# Side-chain choices in a minibinder for odorant-binding protein 69a

The target is odorant-binding protein 69a from Drosophila: MYSKTLGLTLALLVLCSAITPHQAWEIPDVVRKQVKKLHARCITTTGVSEELVSQAHKGDLPNDQTFKCFLHCMFEMVGLIDSDNVMHLESLVDVLPVEIHSKILNLVDACGTKKGVDGCDTAYQSVQCYIKTDGPFIKAAVDDLLG

The starting design is an 88-residue minibinder: NRQGRRFRRGLLRLYRRLMRHIDDPRIRRQFRKFFDFMFAILDDAGDTMTAAHPRFIIIMIRGFIKQFRGYHAYRQFRRAFRRFVRAV

The two are predicted to dock like this:
Amino acid sequence: MYSKTLGLTLALLVLCSAITPHQAWEIPDVVRKQVKKLHARCITTTGVSEELVSQAHKGDLPNDQTFKCFLHCMFEMVGLIDSDNVMHLESLVDVLPVEIHSKILNLVDACGTKKGVDGCDTAYQSVQCYIKTDGPFIKAAVDDLLG
Amino acid sequence: NRQGRRFRRGLLRLYRRLMRHIDDPRIRRQFRKFFDFMFAILDDAGDTMTAAHPRFIIIMIRGFIKQFRGYHAYRQFRRAFRRFVRAV
């Protein structure tokens, strides 16, 4: 009889371990504050309206040049798009907790770089692909960082 | 605080060493924008700095440098980074 109790105990420990990875990445609150400041800076730099940013947070990406360049500004400042307009989302693998590496690599494999007419359009098309590939993960990440 | 100032001086030395090996103005702007964000993390922390701040910055820089594996100065970038990590 103790073997069934031991099996249940082990199953609970495994489930508890599996439940925490996506919420356990240890990014300091100061970094979240910096992301919010970067977000505000990129709004100012591009002139994107708060209405368009609010629309995007609901999952509806505006087809607007100022919004596209807002995305580019955010990616450029954290080193995710280079001066040749190549996306480097895989750079997050070495920076973020191992629990989300498979999610990042899956986006890289599915999307790569969605080249547009310029860097702003490249960022826009790449994010469209990320949302199509794993919208729930993208929403959770945006909510955690910008929350 | 004293540890934050030591880390910031080390970060500045790393930045200067890296920039010496970069002549392409687009790449220099890319490094400048990235390191401005790293410095902003420290400067905004001020007295609230914890060991997590330097650890996060080191991890971010390591990931950033890896983008340049095909760049002619990549070995110099890695050497400068290792020196920085040992010094802080």

Nothing here has been tested at the bench; all structures and effects on binding are computed predictions.

The binder meets the target with its second and third helices. Helix 2 runs from the target's acidic Glu76, Asp82 and Asp84, across Val78, to Gln34. Helix 3 covers the target's Val30, Val31 and Val95 and reaches a more polar area around Gly79, His88, Ser91 and Asp94. Each step alters the running best, which at first is the starting design.

## 1. Position 59

What happens to affinity when the binder has arginine in place of Ile59? Predicted affinity rises sharply, and this variant becomes the running best.

Both side chains lie against the target's Asp94 and Val95 from helix 3. Elsewhere, the binder's Asp44 now touches target Val30, and the backbone of binder Gly63 hydrogen-bonds to target Ser91. A positive charge plausibly suits the acidic surroundings, although the arginine shows no salt bridge.

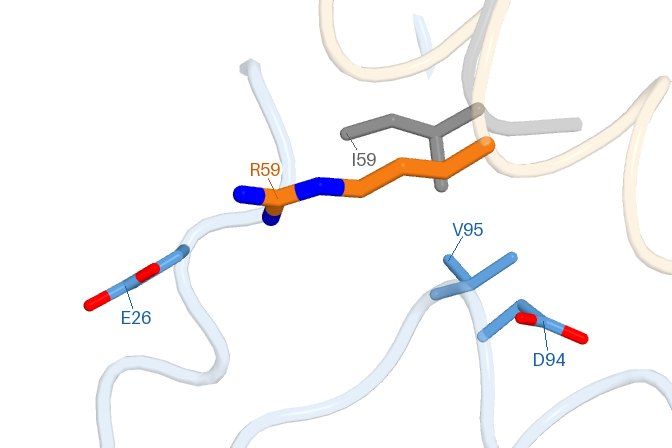
Arginine (orange) in place of Ile59 (gray), with the target's Glu26, Asp94 and Val95 in blue. These views use one predicted model apiece and draw its polar contacts as dashes; only those that persist from model to model count as bonds in the text.

## 2. Position 67

Can you tell how binding shifts, if at all, with methionine in place of Gln67? It shifts far downward in the prediction, so glutamine stays.

From helix 3, glutamine hydrogen-bonds to the target's Gly79 backbone and Ser91. Methionine rests against the target's Gly79, Ile81, Asp82 and His88 but has no amide to make those bonds. Wider packing seems a poor trade for them.

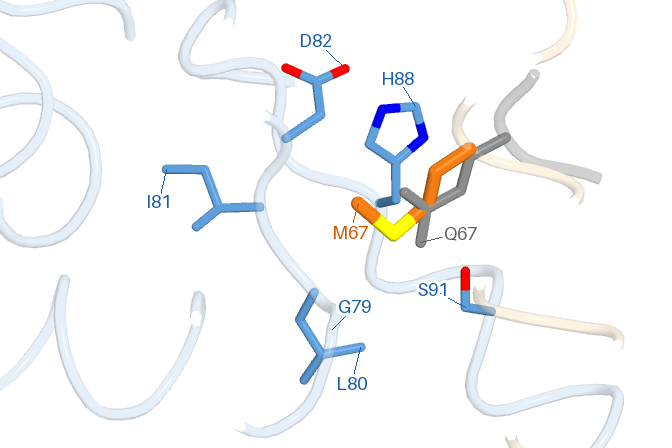
Methionine in place of Gln67, with target residues including Gly79, Ile81, Asp82, His88 and Ser91.

## 3. Position 54

Alanine in place of Pro54: keep or toss? Keep; modelled binding improves, and alanine joins the running best.

Neither residue has a lasting contact with the target, but the binder's Arg59 gains hydrogen bonds to the backbone of target Asp94 and Val95. Alanine restores the backbone NH that proline lacks, so it may help indirectly, by letting helix 3 settle differently.

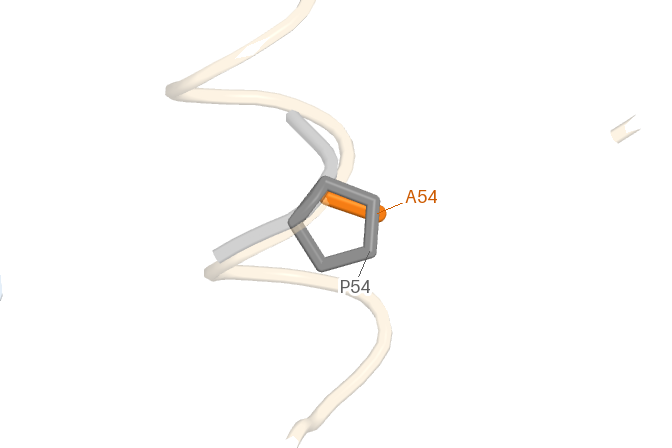
Alanine in place of Pro54, with no target residue near enough to be drawn.

## 4. Position 41

How is binding affected by histidine in place of Ile41? Very negatively, by the prediction, and isoleucine remains.

On helix 2, isoleucine sits against the target's Val31 and Gln34. Histidine keeps Gln34 but exchanges Val31 for Val30, and the binder's Ala40, His53 and Phe56 all give up some packing. A flat, polar ring probably fits this valine surface less well than a branched hydrocarbon does.

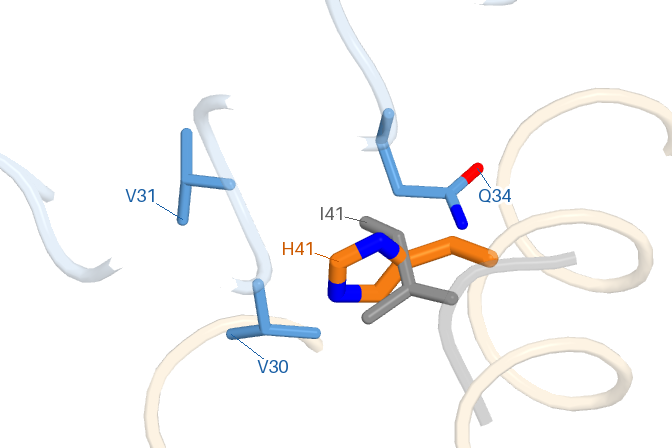
Histidine in place of Ile41, with the target's Val30, Val31 and Gln34.

## 5. Position 53

Suppose tryptophan stands in place of His53. Is this a poorer binder? Yes, it is predicted to be a much poorer one, so histidine is retained.

Both rings, on helix 3, touch the target's Pro28 and Val30, so the contacts do not explain the drop. The larger ring may simply be hard to accommodate.

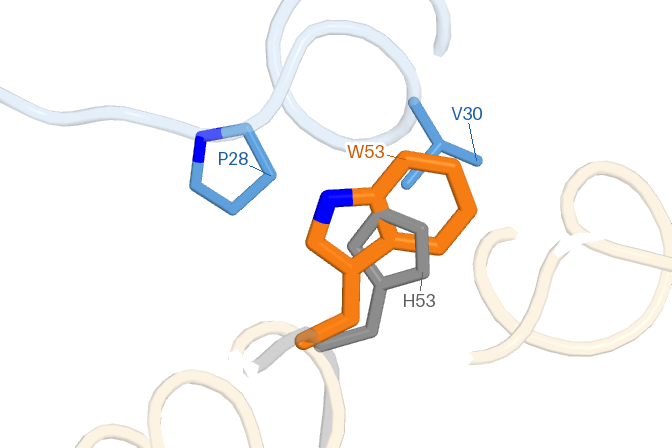
Tryptophan in place of His53, with the target's Pro28 and Val30.

## 6. Position 64

What does isoleucine in place of Phe64 do to affinity? Computed affinity falls steeply, and the running best is unchanged.

Either side chain reaches from helix 3 to the target's Gly79, though with isoleucine the binder's Arg59 loses its hydrogen bond to target Val95. Glycine leaves its backbone exposed, and an aromatic face may cover that flat patch better than a branched chain can.

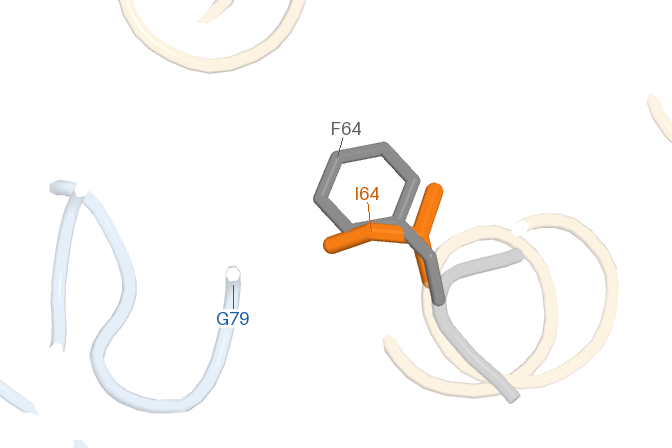
Isoleucine in place of Phe64, beside the target's Gly79.

## 7. Position 45

Which way, if any, does binding shift with leucine in place of Ala45? Predicted binding shifts upward, and the substitution is carried forward.

Alanine, on helix 2, only grazes the target's Val30, whereas leucine is long enough to settle against it. The binder's Asp44 also meets that valine, while His53 leaves it and Ala40 leaves target Gln34. Better burial of the nonpolar valine is the likely benefit.

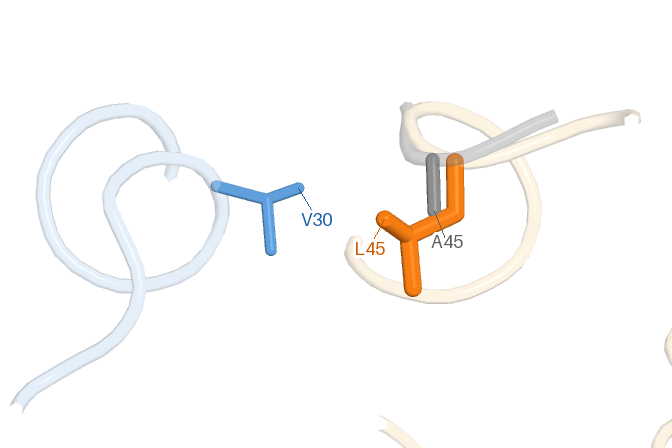
Leucine in place of Ala45, beside the target's Val30.

## 8. Position 37

Methionine in place of Phe37: do we keep it or toss it? Toss it; binding is expected to worsen.

Phenylalanine extends from helix 2 to span the target's Gln34, Val35, Leu38 and Val78. Methionine holds only Leu38 and Val78, and the binder's Ile41 loses touch with target Val31. Both side chains are hydrophobic, which suggests that the ring's breadth and rigidity matter.

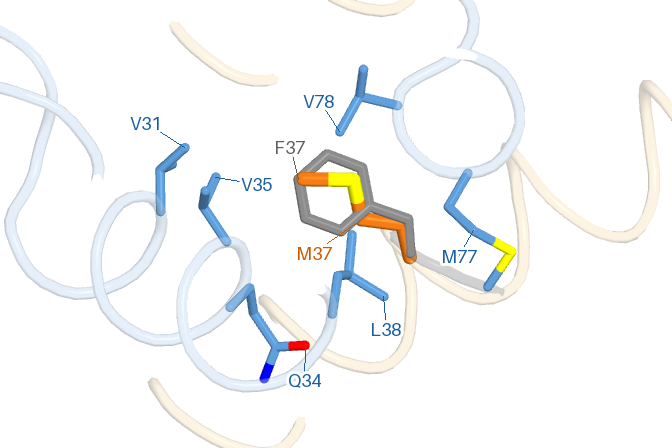
Methionine in place of Phe37, with target residues including Gln34, Val35, Leu38 and Val78.

## 9. Position 60

How is binding affected by tyrosine in place of Met60? Hardly at all, as modelled, and the running best keeps methionine.

Tyrosine preserves this helix 3 contact with the target's Val95 and adds a hydrogen bond to the backbone of target Val78. Among other changes, however, the binder's Arg59 loses its bonds to the target's backbone. The gains and losses may cancel.

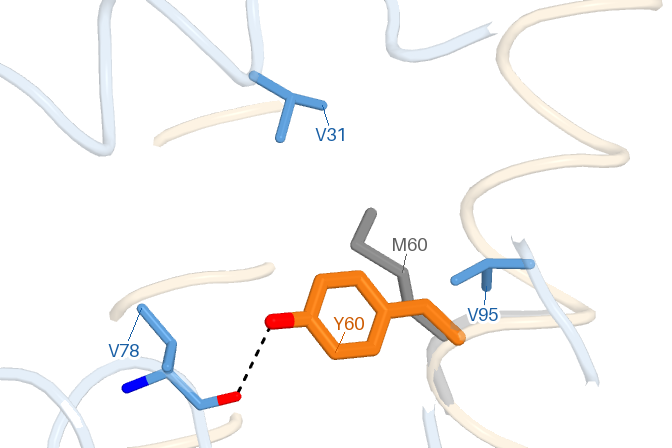
Tyrosine in place of Met60, with the target's Val31, Val78 and Val95.

## 10. Position 67

Suppose we have histidine in place of Gln67. Does the binder become poorer? Yes, far poorer in the prediction, so glutamine holds its place.

Histidine still touches the target's His88 and hydrogen-bonds to Ser91, but the bond to the Gly79 backbone is gone, as it is with methionine. Polarity alone appears insufficient; the reach and geometry of the amide probably count.

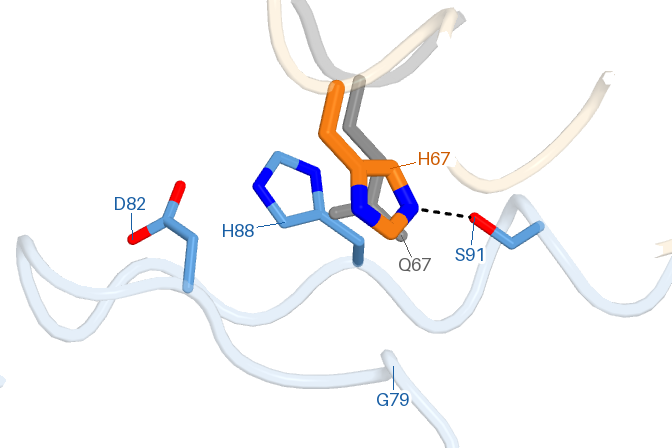
Histidine in place of Gln67, with the target's Gly79, Asp82, His88 and Ser91.

## 11. Position 37

What becomes of affinity with valine in place of Phe37? Predicted affinity falls a long way, and phenylalanine stays.

Valine touches the target's Leu38 and Met77 but misses Gln34, Val35 and Val78. Compare step 8, where the longer methionine still reaches Val78 and costs less. This position seems to need a side chain that bridges the target's helices.

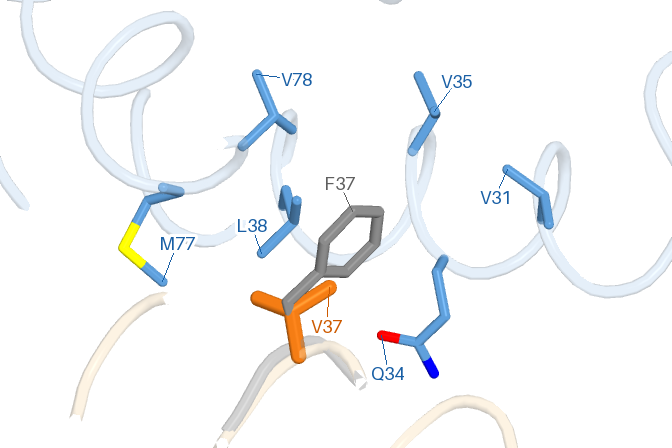
Valine in place of Phe37, with target residues including Gln34, Val35, Leu38, Met77 and Val78.

## 12. Position 45

Can you say how binding moves, if it does, with glycine in place of Leu45? Computed binding moves sharply downward, so leucine remains.

Glycine scarcely reaches the target's Val30, which leucine covers. The binder's Ile41 also loses that valine, and Arg59 loses its bonds to the target's backbone. From glycine through alanine to leucine, more hydrocarbon appears to help, and glycine may also loosen the helix.

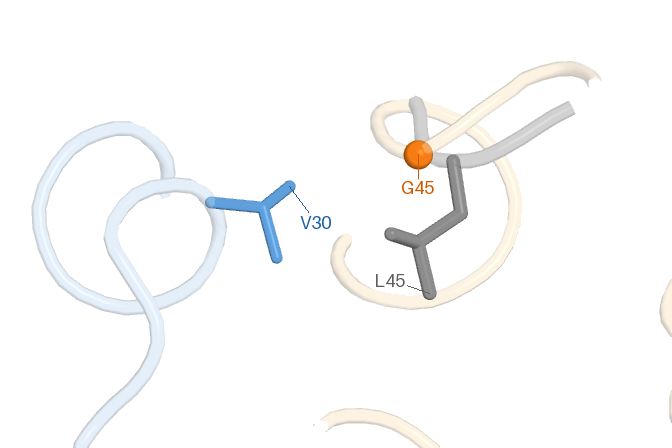
Glycine in place of Leu45, beside the target's Val30.

## 13. Position 59

Keep or toss proline in place of Arg59? Toss; predicted binding worsens.

Proline lies against the target's Asp94 and Val95 but cannot donate arginine's hydrogen bonds to their backbone. The binder's Arg62 also loses its salt bridge to that aspartate. Like the original isoleucine, proline offers packing without a charge or a donor, which may be why both trail arginine.

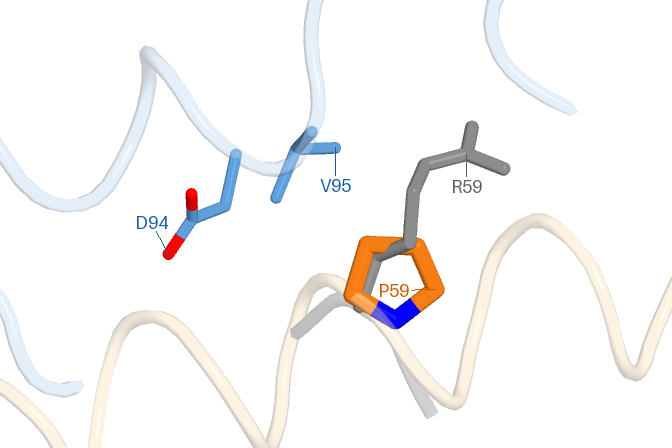
Proline in place of Arg59, with the target's Asp94 and Val95.

## 14. Position 67

How does binding respond to serine in place of Gln67? Negatively, as computed, and the running best stands.

Serine keeps contact with the target's His88 but seems too short to hydrogen-bond to Gly79 or Ser91. Methionine, histidine and serine thus share the loss of the Gly79 bond. The contacts leave open why serine costs less than the others.

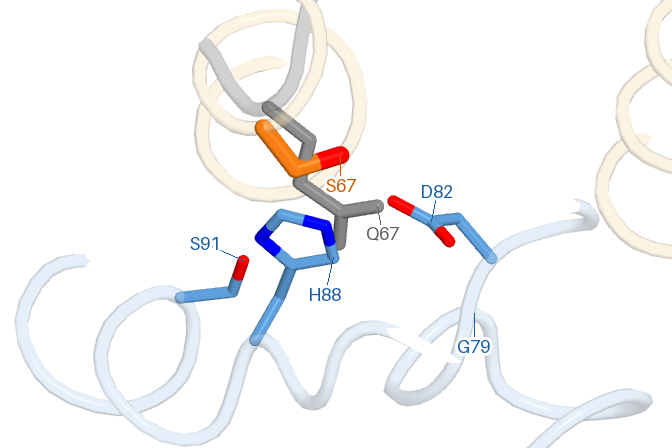
Serine in place of Gln67, with the target's Gly79, Asp82, His88 and Ser91.

## 15. Positions 3, 42 and 63

Suppose the binder has arginine in place of Gln3, valine in place of Leu42 and alanine in place of Gly63. Is it a poorer binder? No, it is predicted to be a better one, and all three substitutions enter the running best.

Position 3 on helix 1 and position 42 on helix 2 make no persistent target contact, before or after. On helix 3, glycine's backbone hydrogen bond to the target's Ser91 gives way to alanine packing against that serine. The binder's Ala40 regains target Gln34, while its Arg59 and Arg62 let go of target Asp94. Alanine may steady the helix, but no single substitution can be credited when they arrive together.

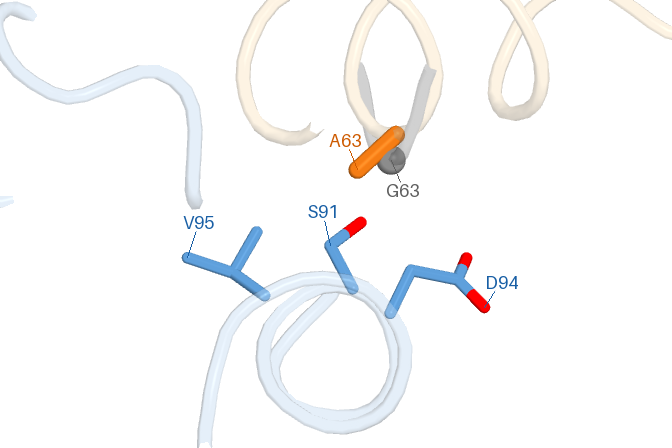
Alanine in place of Gly63, with the target's Ser91, Asp94 and Val95.

## 16. Position 33

What happens to affinity with leucine in place of the binder's Lys33? Predicted affinity holds about steady, and lysine is retained.

On helix 2, lysine lies along the target's Glu76 and Met77 and forms a salt bridge with the glutamate. Leucine merely touches Glu76, and the binder's Phe34 loses target Val78. However, the binder's Arg29 takes up a salt bridge to Glu76, which may compensate.

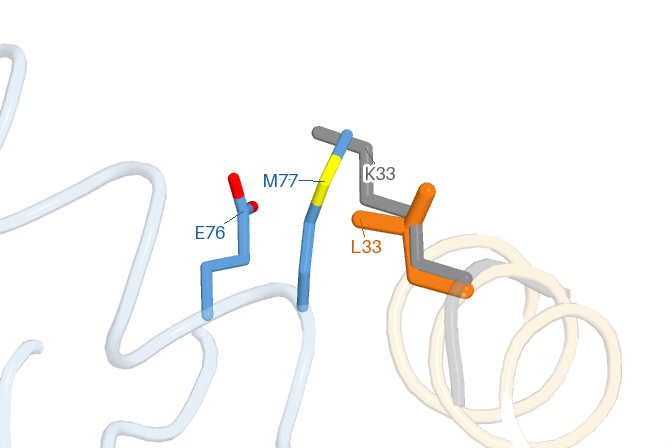
Leucine in place of the binder's Lys33, with the target's Glu76 and Met77.

## What this target wants

The best design overall comes from step 15 and is predicted to bind far better than the start. It carries Arg3, Val42, Leu45, Ala54, Arg59 and Ala63.

Its sequence is: NRRGRRFRRGLLRLYRRLMRHIDDPRIRRQFRKFFDFMFAIVDDLGDTMTAAHARFIIRMIRAFIKQFRGYHAYRQFRRAFRRFVRAV

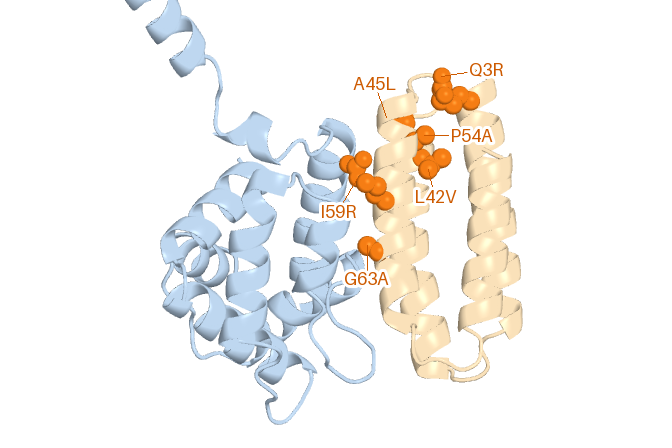
The whole final complex, with the target in pale blue, the binder in pale orange and side chains that differ from the start as orange spheres.

On the binder's helix 2, the predictions favor hydrophobic side chains of the right shape: a broad ring at 37 to span the target's Val35, Leu38 and Val78, isoleucine at 41 against target Val31, and leucine at 45 over target Val30.

On helix 3, they favor arginine at 59 near the target's Asp94 and Val95, phenylalanine at 64 over target Gly79, and glutamine at 67 to bond with that glycine's backbone and with Ser91. Alanine is preferred to proline at 54, away from direct contact, while alanine at 63 is supported only together with Arg3 and Val42. The binder tolerates leucine at 33 and tyrosine at 60 without predicted gain.

The predictions argue against shrinking the binder's residue 37 or 45, placing histidine at 41, tryptophan at 53, proline at 59 or isoleucine at 64, and giving up the amide at 67.